# Design review: a nanobody against a bacterial HNH endonuclease

Target, a bacterial HNH endonuclease: MEAALQRRVWRRADGRCEYCHLPQAGSQAAFEIDHIVARHHHGRTVPGNLALSCAVCNGYKGPNLTGRDPRSGKITPLFHPRRHKWSYHFRYEGGTRIGRTVIGRTTVGVLRINHP

Starting nanobody, numbered sequentially along the chain: QVQLVESGGGVVQPGRSLRLSCAASGSISSLYFIGWYRQAPGKQRELVASINIKFDVPNYADSVKGRFTISRDNSKNTMYLQMNSLKPEDTAVYYCYAQRAISSSGRYTLVDNYWGQGTQVTVSS

This is the structural model for those sequences.
């Protein structure tokens, strides 16, 4: 991945994981640039398919694009940092990220966003 | 070991500027993040600005965006915080901060945190 593209992704993320909004500052692991559609699923290395991700979100997401909503059981797309608005799908309750929608709840569950 | 030495603190009037410096020495080749934190009396230490060294991308707290600028001089192993349009709310001890990483299988693990001794910035009329 070209350095200019990496700088763009880091700058765009404003120092936060784009899935859970965890700040990089004070983190125990370096954040990584995630392919939203994984490369082995033929995801392209372009700004529209990249997001900055904390180690936890990156690890639990893996190549997954969907999950099961814990409330309804319905198979649901995960939050997409380039297509979805974070505040529509999530809110804060103290330090906890709460899923507000089917996508939000599914993403919290699959990515283990509130796991210690 | 990494040593961080801050300088440039002082007492200034609101609206004025200060420039903080942080000189880094020792085993600095594996540093991954460098930046500034501050702590006001009775408050928790908070991030002010940081740079991811690998990508040279700065990040700022919302309270200082547009007023503060973090930069580096790699030839001197020195980081700077230019603080413009200072407000009384910026009064705090400012700490230089660095975080070292090790690489394993193409992943970076953040392992060590280093702190300077702090430099006092006081903004009062």
């Amino acid at each position: 991945m070209e350095a200019a593209l990496q700088r763009r992704v880091w700058r765009r993320a404003d120092g936060r994981c784009e899935y859970c909004h965890l700040p990089q500052a004070g983190s125990q692991a370096a954040f990584e640039i995630d392919h939203i559609v994984a490369r082995h699923h033929h995801g392209r290395t372009v700004p529209g398919n990249l997001a900055l991700s904390c180690a936890v979100c990156n690890g639990y997401k893996g190549p997954n694009l969907t999950g099961r909503d814990p409330r309804s059981g319905k198979i649901t797309p995960l939050f997409h940092p380039r297509r979805h608005k974070w505040s529509y799908h999530f809110r804060y309750e103290g330090g906890t990220r709460i899923g507000r929608t089917v996508i939000g709840r599914t993403t919290v569950g699959v990515l283990r966003i509130n796991h210690p | 070991q990494v040593q961080l030495v801050e300088s440039g603190g002082g007492v200034v009037q609101p609206g004025r500027s200060l420039r903080l410096s942080c000189a880094a020495s020792g085993s600095i080749s594996s540093l991954y993040f460098i930046g500034w934190y501050r702590q006001a009396p009775g408050k928790q230490r908070e991030l002010v600005a940081s740079i991811n060294i690998k990508f040279d991308v700065p990040n700022y707290a919302d309270s200082v965006k547009g007023r503060f600028t973090i930069s580096r001089d790699n030839s001197k192993n020195t980081m700077y915080l230019q603080m413009n349009s200072l407000k009384p709310e910026d009064t705090a001890v400012y700490y230089c901060y660095a975080q070292r990483a090790i690489s394993s299988s193409g992943r970076y693990t953040l392992v060590d945190n280093y702190w300077g001794q702090g430099t006092q910035v006081t903004v009062s009329s």

All structures and binding effects described here come from computation rather than measurement.

## 1. N52H

The N52H variant is predicted to bind better than the starting design. In the binder's CDR2, Asn52 only grazes target Trp10, whereas histidine rests against it. The flat imidazole ring probably offers the indole more surface than a small amide does. This variant becomes the incumbent.

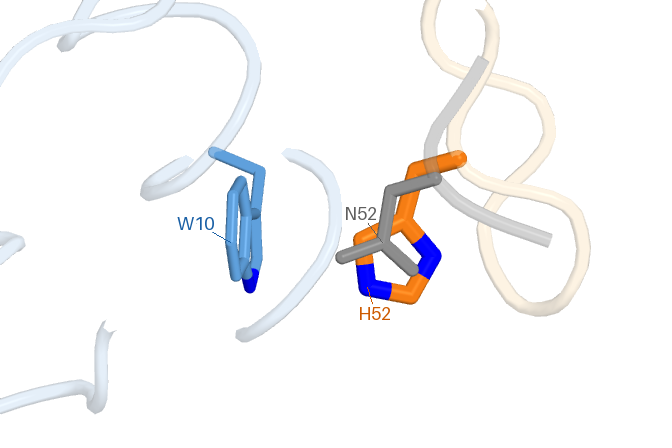
N52H beside target Trp10, with the old side chain gray, the new one orange and the target residue blue. Here and below, any dashes link polar atoms that lie close in one sampled model; the text counts only contacts that most of the models share.

## 2. G106I

With G106I, predicted engagement is comparable to the incumbent's. Gly106 in CDR3 brushes target Glu32, and isoleucine finds no lasting contact. Binder Tyr108 and Leu110 lose backbone hydrogen bonds to target Ala30 and Gln28, while binder Tyr32 and Tyr37 gain bonds to target Gln24 and Ala25. These shifts may cancel, and the replacement is dropped.

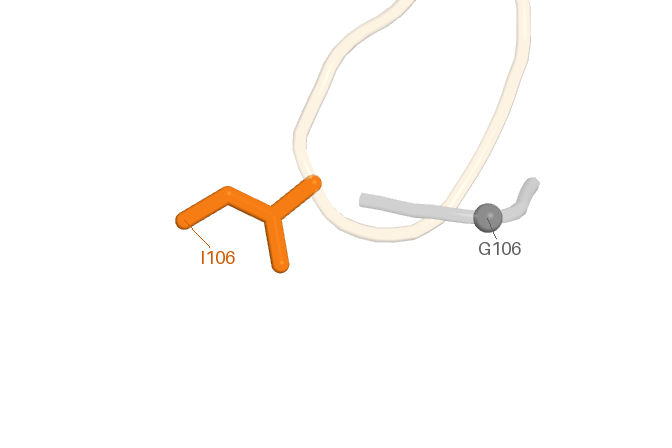
G106I, with the old binder laid onto the new pose and no target residue near enough to draw.

## 3. S104G/V111L/N113T

After S104G/V111L/N113T, the binder is expected to hold the target far more tightly. Where Val111 had no steady contact, Leu111 pairs its backbone with that of target Gln28 and lies against target Ala29 and Ala30. Binder Leu110 gives up Gln28, and binder Tyr108 trades its backbone bond to target Ala30 for packing against Glu32 and Ala55.

This suggests that CDR3 shifts register along the target loop. Binder Gly104 and Thr113 make no steady contact here but could influence loop shape, so no single replacement takes the credit. All three carry forward.

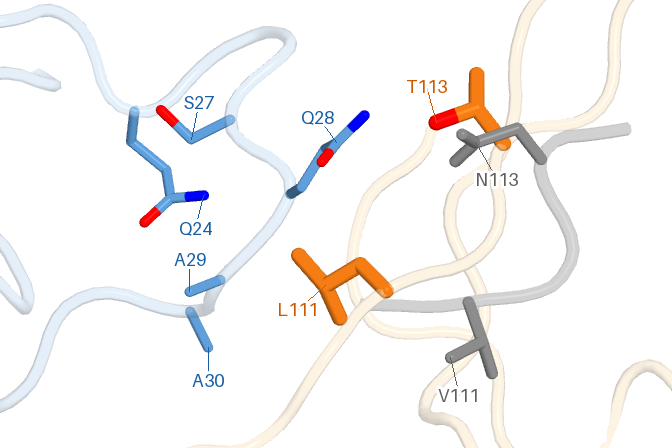
V111L and N113T with target Gln24 and Ser27 through Ala30.

## 4. D56P

Predicted binding falls sharply with D56P. Neither side chain at this CDR2 position holds a target contact, but nearby binder Phe55 loses its backbone hydrogen bond to target Arg7, and binder Asn59 leaves target Gly15. A new bond from binder Tyr32 to the target's Phe31 backbone does not compensate. Proline's restricted backbone may distort CDR2, and Asp56 stays.

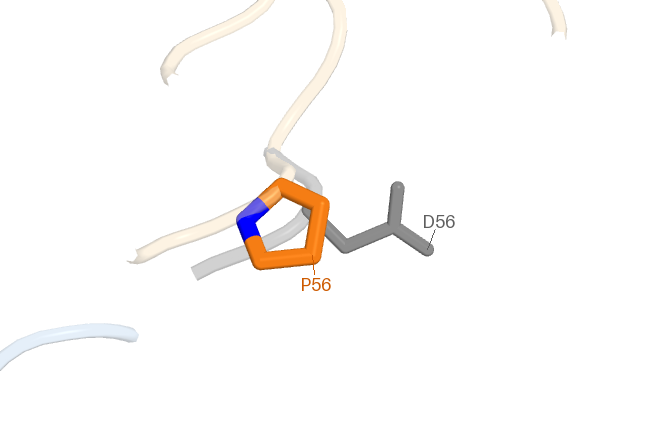
D56P, with no target residue close enough to show.

## 5. Y108K

Y108K is modelled as a looser binder than the incumbent. Tyr108 in CDR3 lies against target Glu32 and Ala55 and hydrogen-bonds to the Ala55 backbone. Lysine keeps only the Ala55 packing and forms no salt bridge with Glu32. A flexible chain seems a poor substitute for the broad ring, and tyrosine remains.

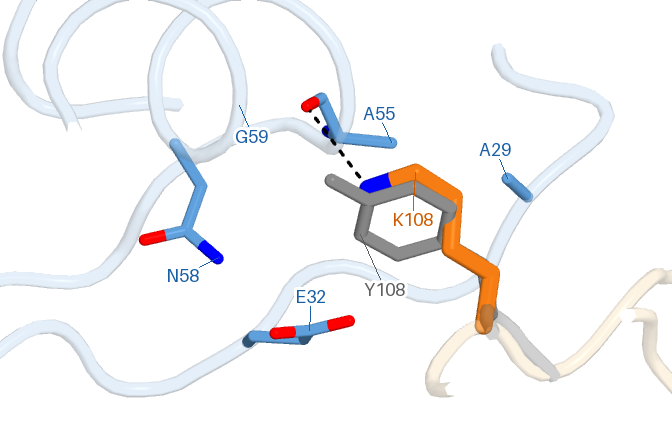
Y108K among target Ala29, Glu32, Ala55, Asn58 and Gly59.

## 6. L111H

For the L111H variant, the computed interface is far weaker. Histidine loses the backbone pairing with target Gln28 and the contact with Ala29 and Ala30, while binder Tyr108 slips off target Glu32. The alanine methyl groups plausibly suit an aliphatic side chain better than a polar ring. The incumbent keeps Leu111.

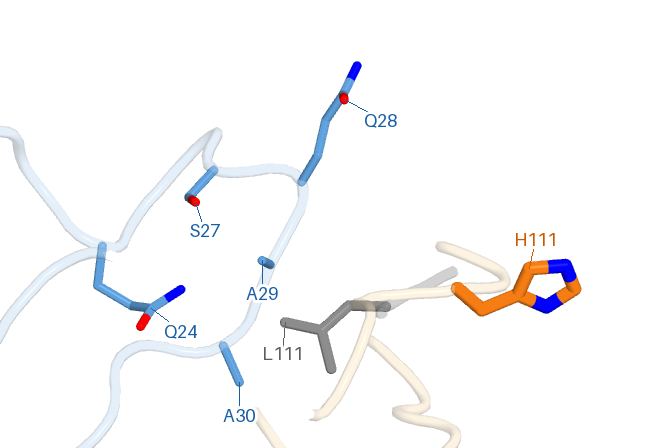
L111H beside target Gln24 and Ser27 through Ala30.

## 7. Y108R

Y108R reduces predicted engagement. Arginine preserves the packing and backbone hydrogen bond at target Ala55 and forms a salt bridge with target Glu32, though binder Asn59 loses target Gly15. Taken with the lysine result, this suggests that aromatic packing is worth more here than complementary charge, perhaps because charged groups are costly to strip of water. Tyr108 stays.

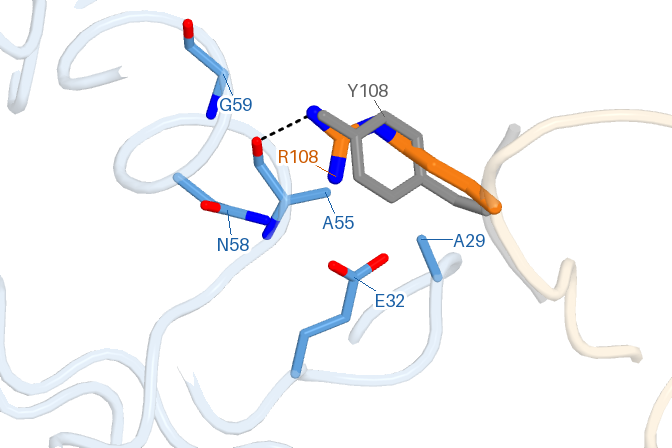
Y108R with target Glu32, Ala55 and neighbouring residues.

## 8. Y97F

After Y97F, the binder is predicted to hold on about as tightly as the incumbent. At the base of CDR3, phenylalanine settles against target Ala25, which tyrosine only skims. Elsewhere, binder Asp62 approaches target Asp14, and that repulsion could offset the closer fit. The replacement is not kept.

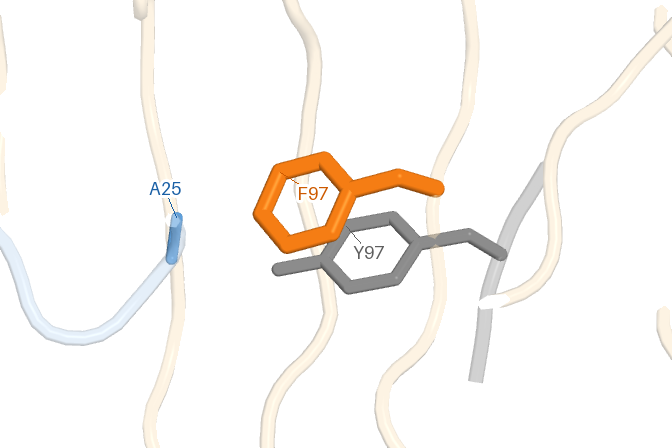
Y97F next to target Ala25.

## 9. H52W/Q99H/L111N

Computed binding drops steeply with H52W/Q99H/L111N, and the variant cannot be placed reliably on the target. In the incumbent, His52 meets target Trp10, Gln99 bonds to the target's Ser27 backbone, and Leu111 engages target Gln28 through Ala30. A polar residue at 111 is a reasonable suspect given L111H, but the effects cannot be separated. None carries forward.

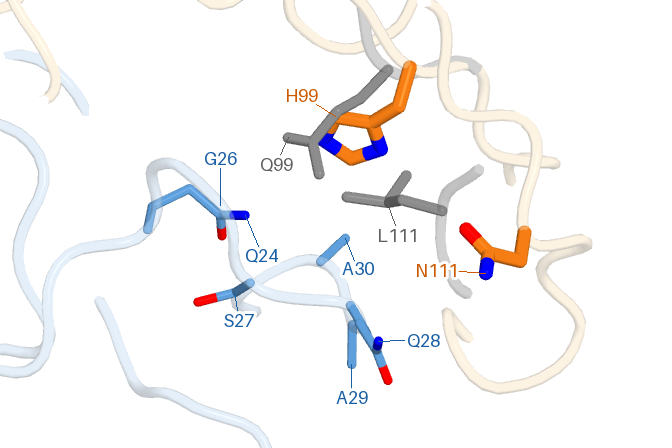
L111N and Q99H laid onto the earlier design's pose, with target Gln24 and Gly26 through Ala30.

## 10. P58E

P58E is expected to loosen binding. Pro58 in CDR2 sits at the edge of target Arg11, and glutamate makes no steady contact despite that nearby positive charge. Binder Leu47 and Asn59 also lose target Ala25 and Gly15, respectively. Proline may help by holding the local backbone in shape, and it stays.

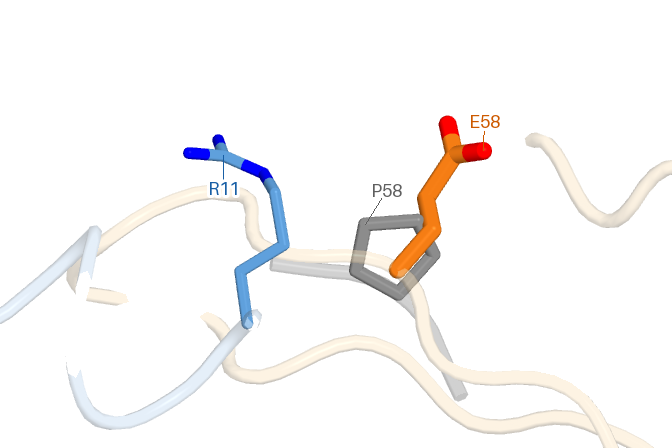
P58E near target Arg11.

## 11. Y32F/Q99R/T109R

The Y32F/Q99R/T109R variant is predicted to bind much like the incumbent. Phe32 in CDR1 keeps tyrosine's contact with target Ala30. In CDR3, Arg99 retains the bond to the target's Ser27 backbone and adds one to Ala25. Binder Arg109 keeps threonine's backbone pairing with target Ala30 but exchanges packing there for a salt bridge to Glu32. Binder Asn59 also leaves target Gly15. The added polar contacts bring no net gain in this combination, and the incumbent stands.

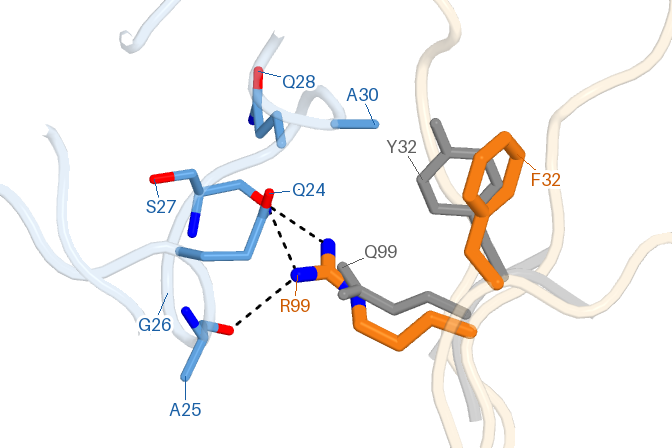
Q99R and Y32F with target Gln24 through Gln28 and Ala30.

## 12. F33L

F33L improves predicted engagement. Phe33 in CDR1 touches target Trp10 and Gln24, whereas leucine sits against Gln24 and Ala25. Binder Tyr32 gains packing and a hydrogen bond at target Gln24, and framework Leu47 reaches target Pro23.

There are losses too: binder Phe55 gives up its bond to target Arg7, Asn59 its contact with target Gly15, and Lys65 its salt bridge to target Asp14. The smaller side chain may seat the binder closely enough against the target's Pro23 to Ala25 stretch to outweigh them. This variant becomes the incumbent.

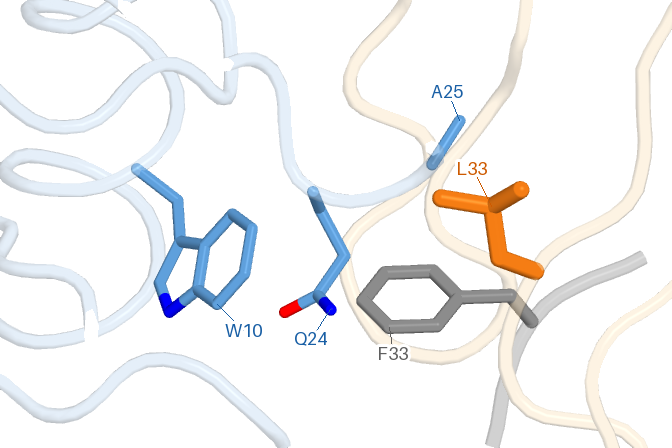
F33L among target Trp10, Gln24 and Ala25.

## 13. S50F

After S50F, the modelled grip is looser. Ser50 in CDR2 scarcely reaches target Ala25, while phenylalanine contacts Gly15, Gln24 and Ala25. Nearby contacts rearrange: binder Asn59 and Tyr60 both lose target Arg16, although binder Lys65 regains its salt bridge to target Asp14. The bulky ring may push this region into a poorer fit. Ser50 is retained.

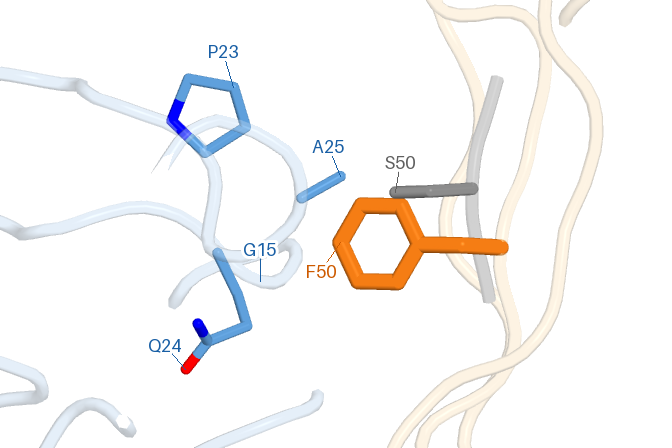
S50F with target Gly15, Pro23, Gln24 and Ala25.

## 14. Y32R/L33P/L111A

Y32R/L33P/L111A is predicted to be far looser than the incumbent, with no dependable bound arrangement. It alters both the CDR1 residues that meet target Gln24 and the CDR3 residue paired with target Gln28. Added charge, a constrained backbone or lost hydrophobic bulk could each contribute, but there are no reliable contacts to decide among them. The variant is set aside.

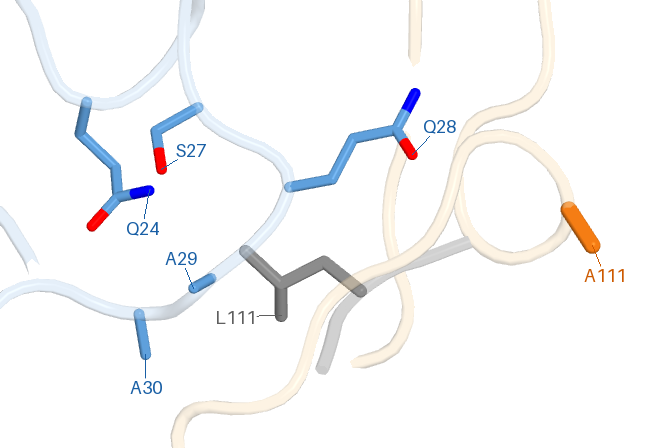
L111A laid onto the earlier design's pose, with target Gln24 and Ser27 through Ala30.

## 15. H52E

Predicted binding goes down with H52E. Glutamate still touches target Trp10 and also reaches Gln24, but binder Tyr32 loses its hold on Gln24 and binder Leu47 leaves target Pro23. Polar contacts gained at target Arg7, Asp14 and Phe31 do not make up the difference. A carboxylate probably suits the indole less well than histidine does, and it may displace Tyr32. His52 stays.

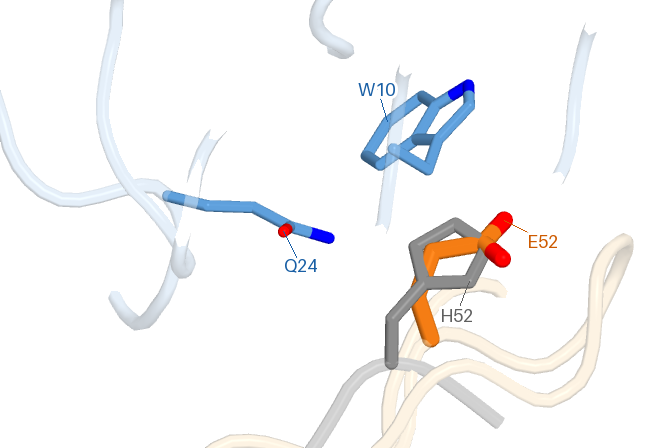
H52E beside target Trp10 and Gln24.

## The resulting design

The best design is the variant from trial 12, carrying F33L/N52H/S104G/V111L/N113T. It is predicted to bind far better than the start, with a confidently modelled interface.

Final sequence: QVQLVESGGGVVQPGRSLRLSCAASGSISSLYLIGWYRQAPGKQRELVASIHIKFDVPNYADSVKGRFTISRDNSKNTMYLQMNSLKPEDTAVYYCYAQRAISGSGRYTLLDTYWGQGTQVTVSS

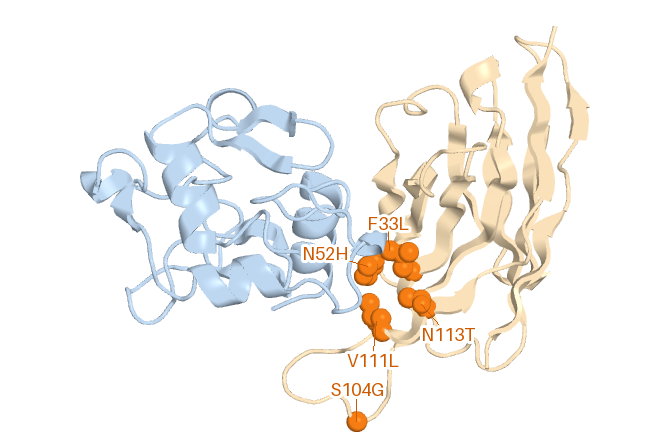
The final complex, with the target pale blue, the binder pale orange and side chains that differ from the start as orange spheres.

## What this target wants

The predictions favor a binder that satisfies the target's exposed backbone from Gln24 to Ala30. Binder Thr109 and Leu111 pair backbone to backbone with target Ala30 and Gln28, while binder Tyr37, Tyr97 and Gln99 supply side-chain hydrogen bonds, though the Tyr97 hydroxyl looked dispensable when tested. Leucine is the favored residue at binder position 111, and every variant that removes it fares far worse. At 108, tyrosine is preferred to lysine or arginine.

Around target Trp10, the predictions favor histidine at binder position 52, alongside hydrophobic Phe55 and Val57. Against target Pro23 to Ala25, they favor modest bulk: leucine over phenylalanine at binder position 33 and serine over phenylalanine at 50, with Tyr32 and Leu47 completing the contact.

The changes to avoid in the binder are proline at 56, glutamate at 52 or 58, and polar residues at 111. Extra charge pairing is a poor guide, since neither variant that adds a salt bridge to target Glu32 improves predicted binding.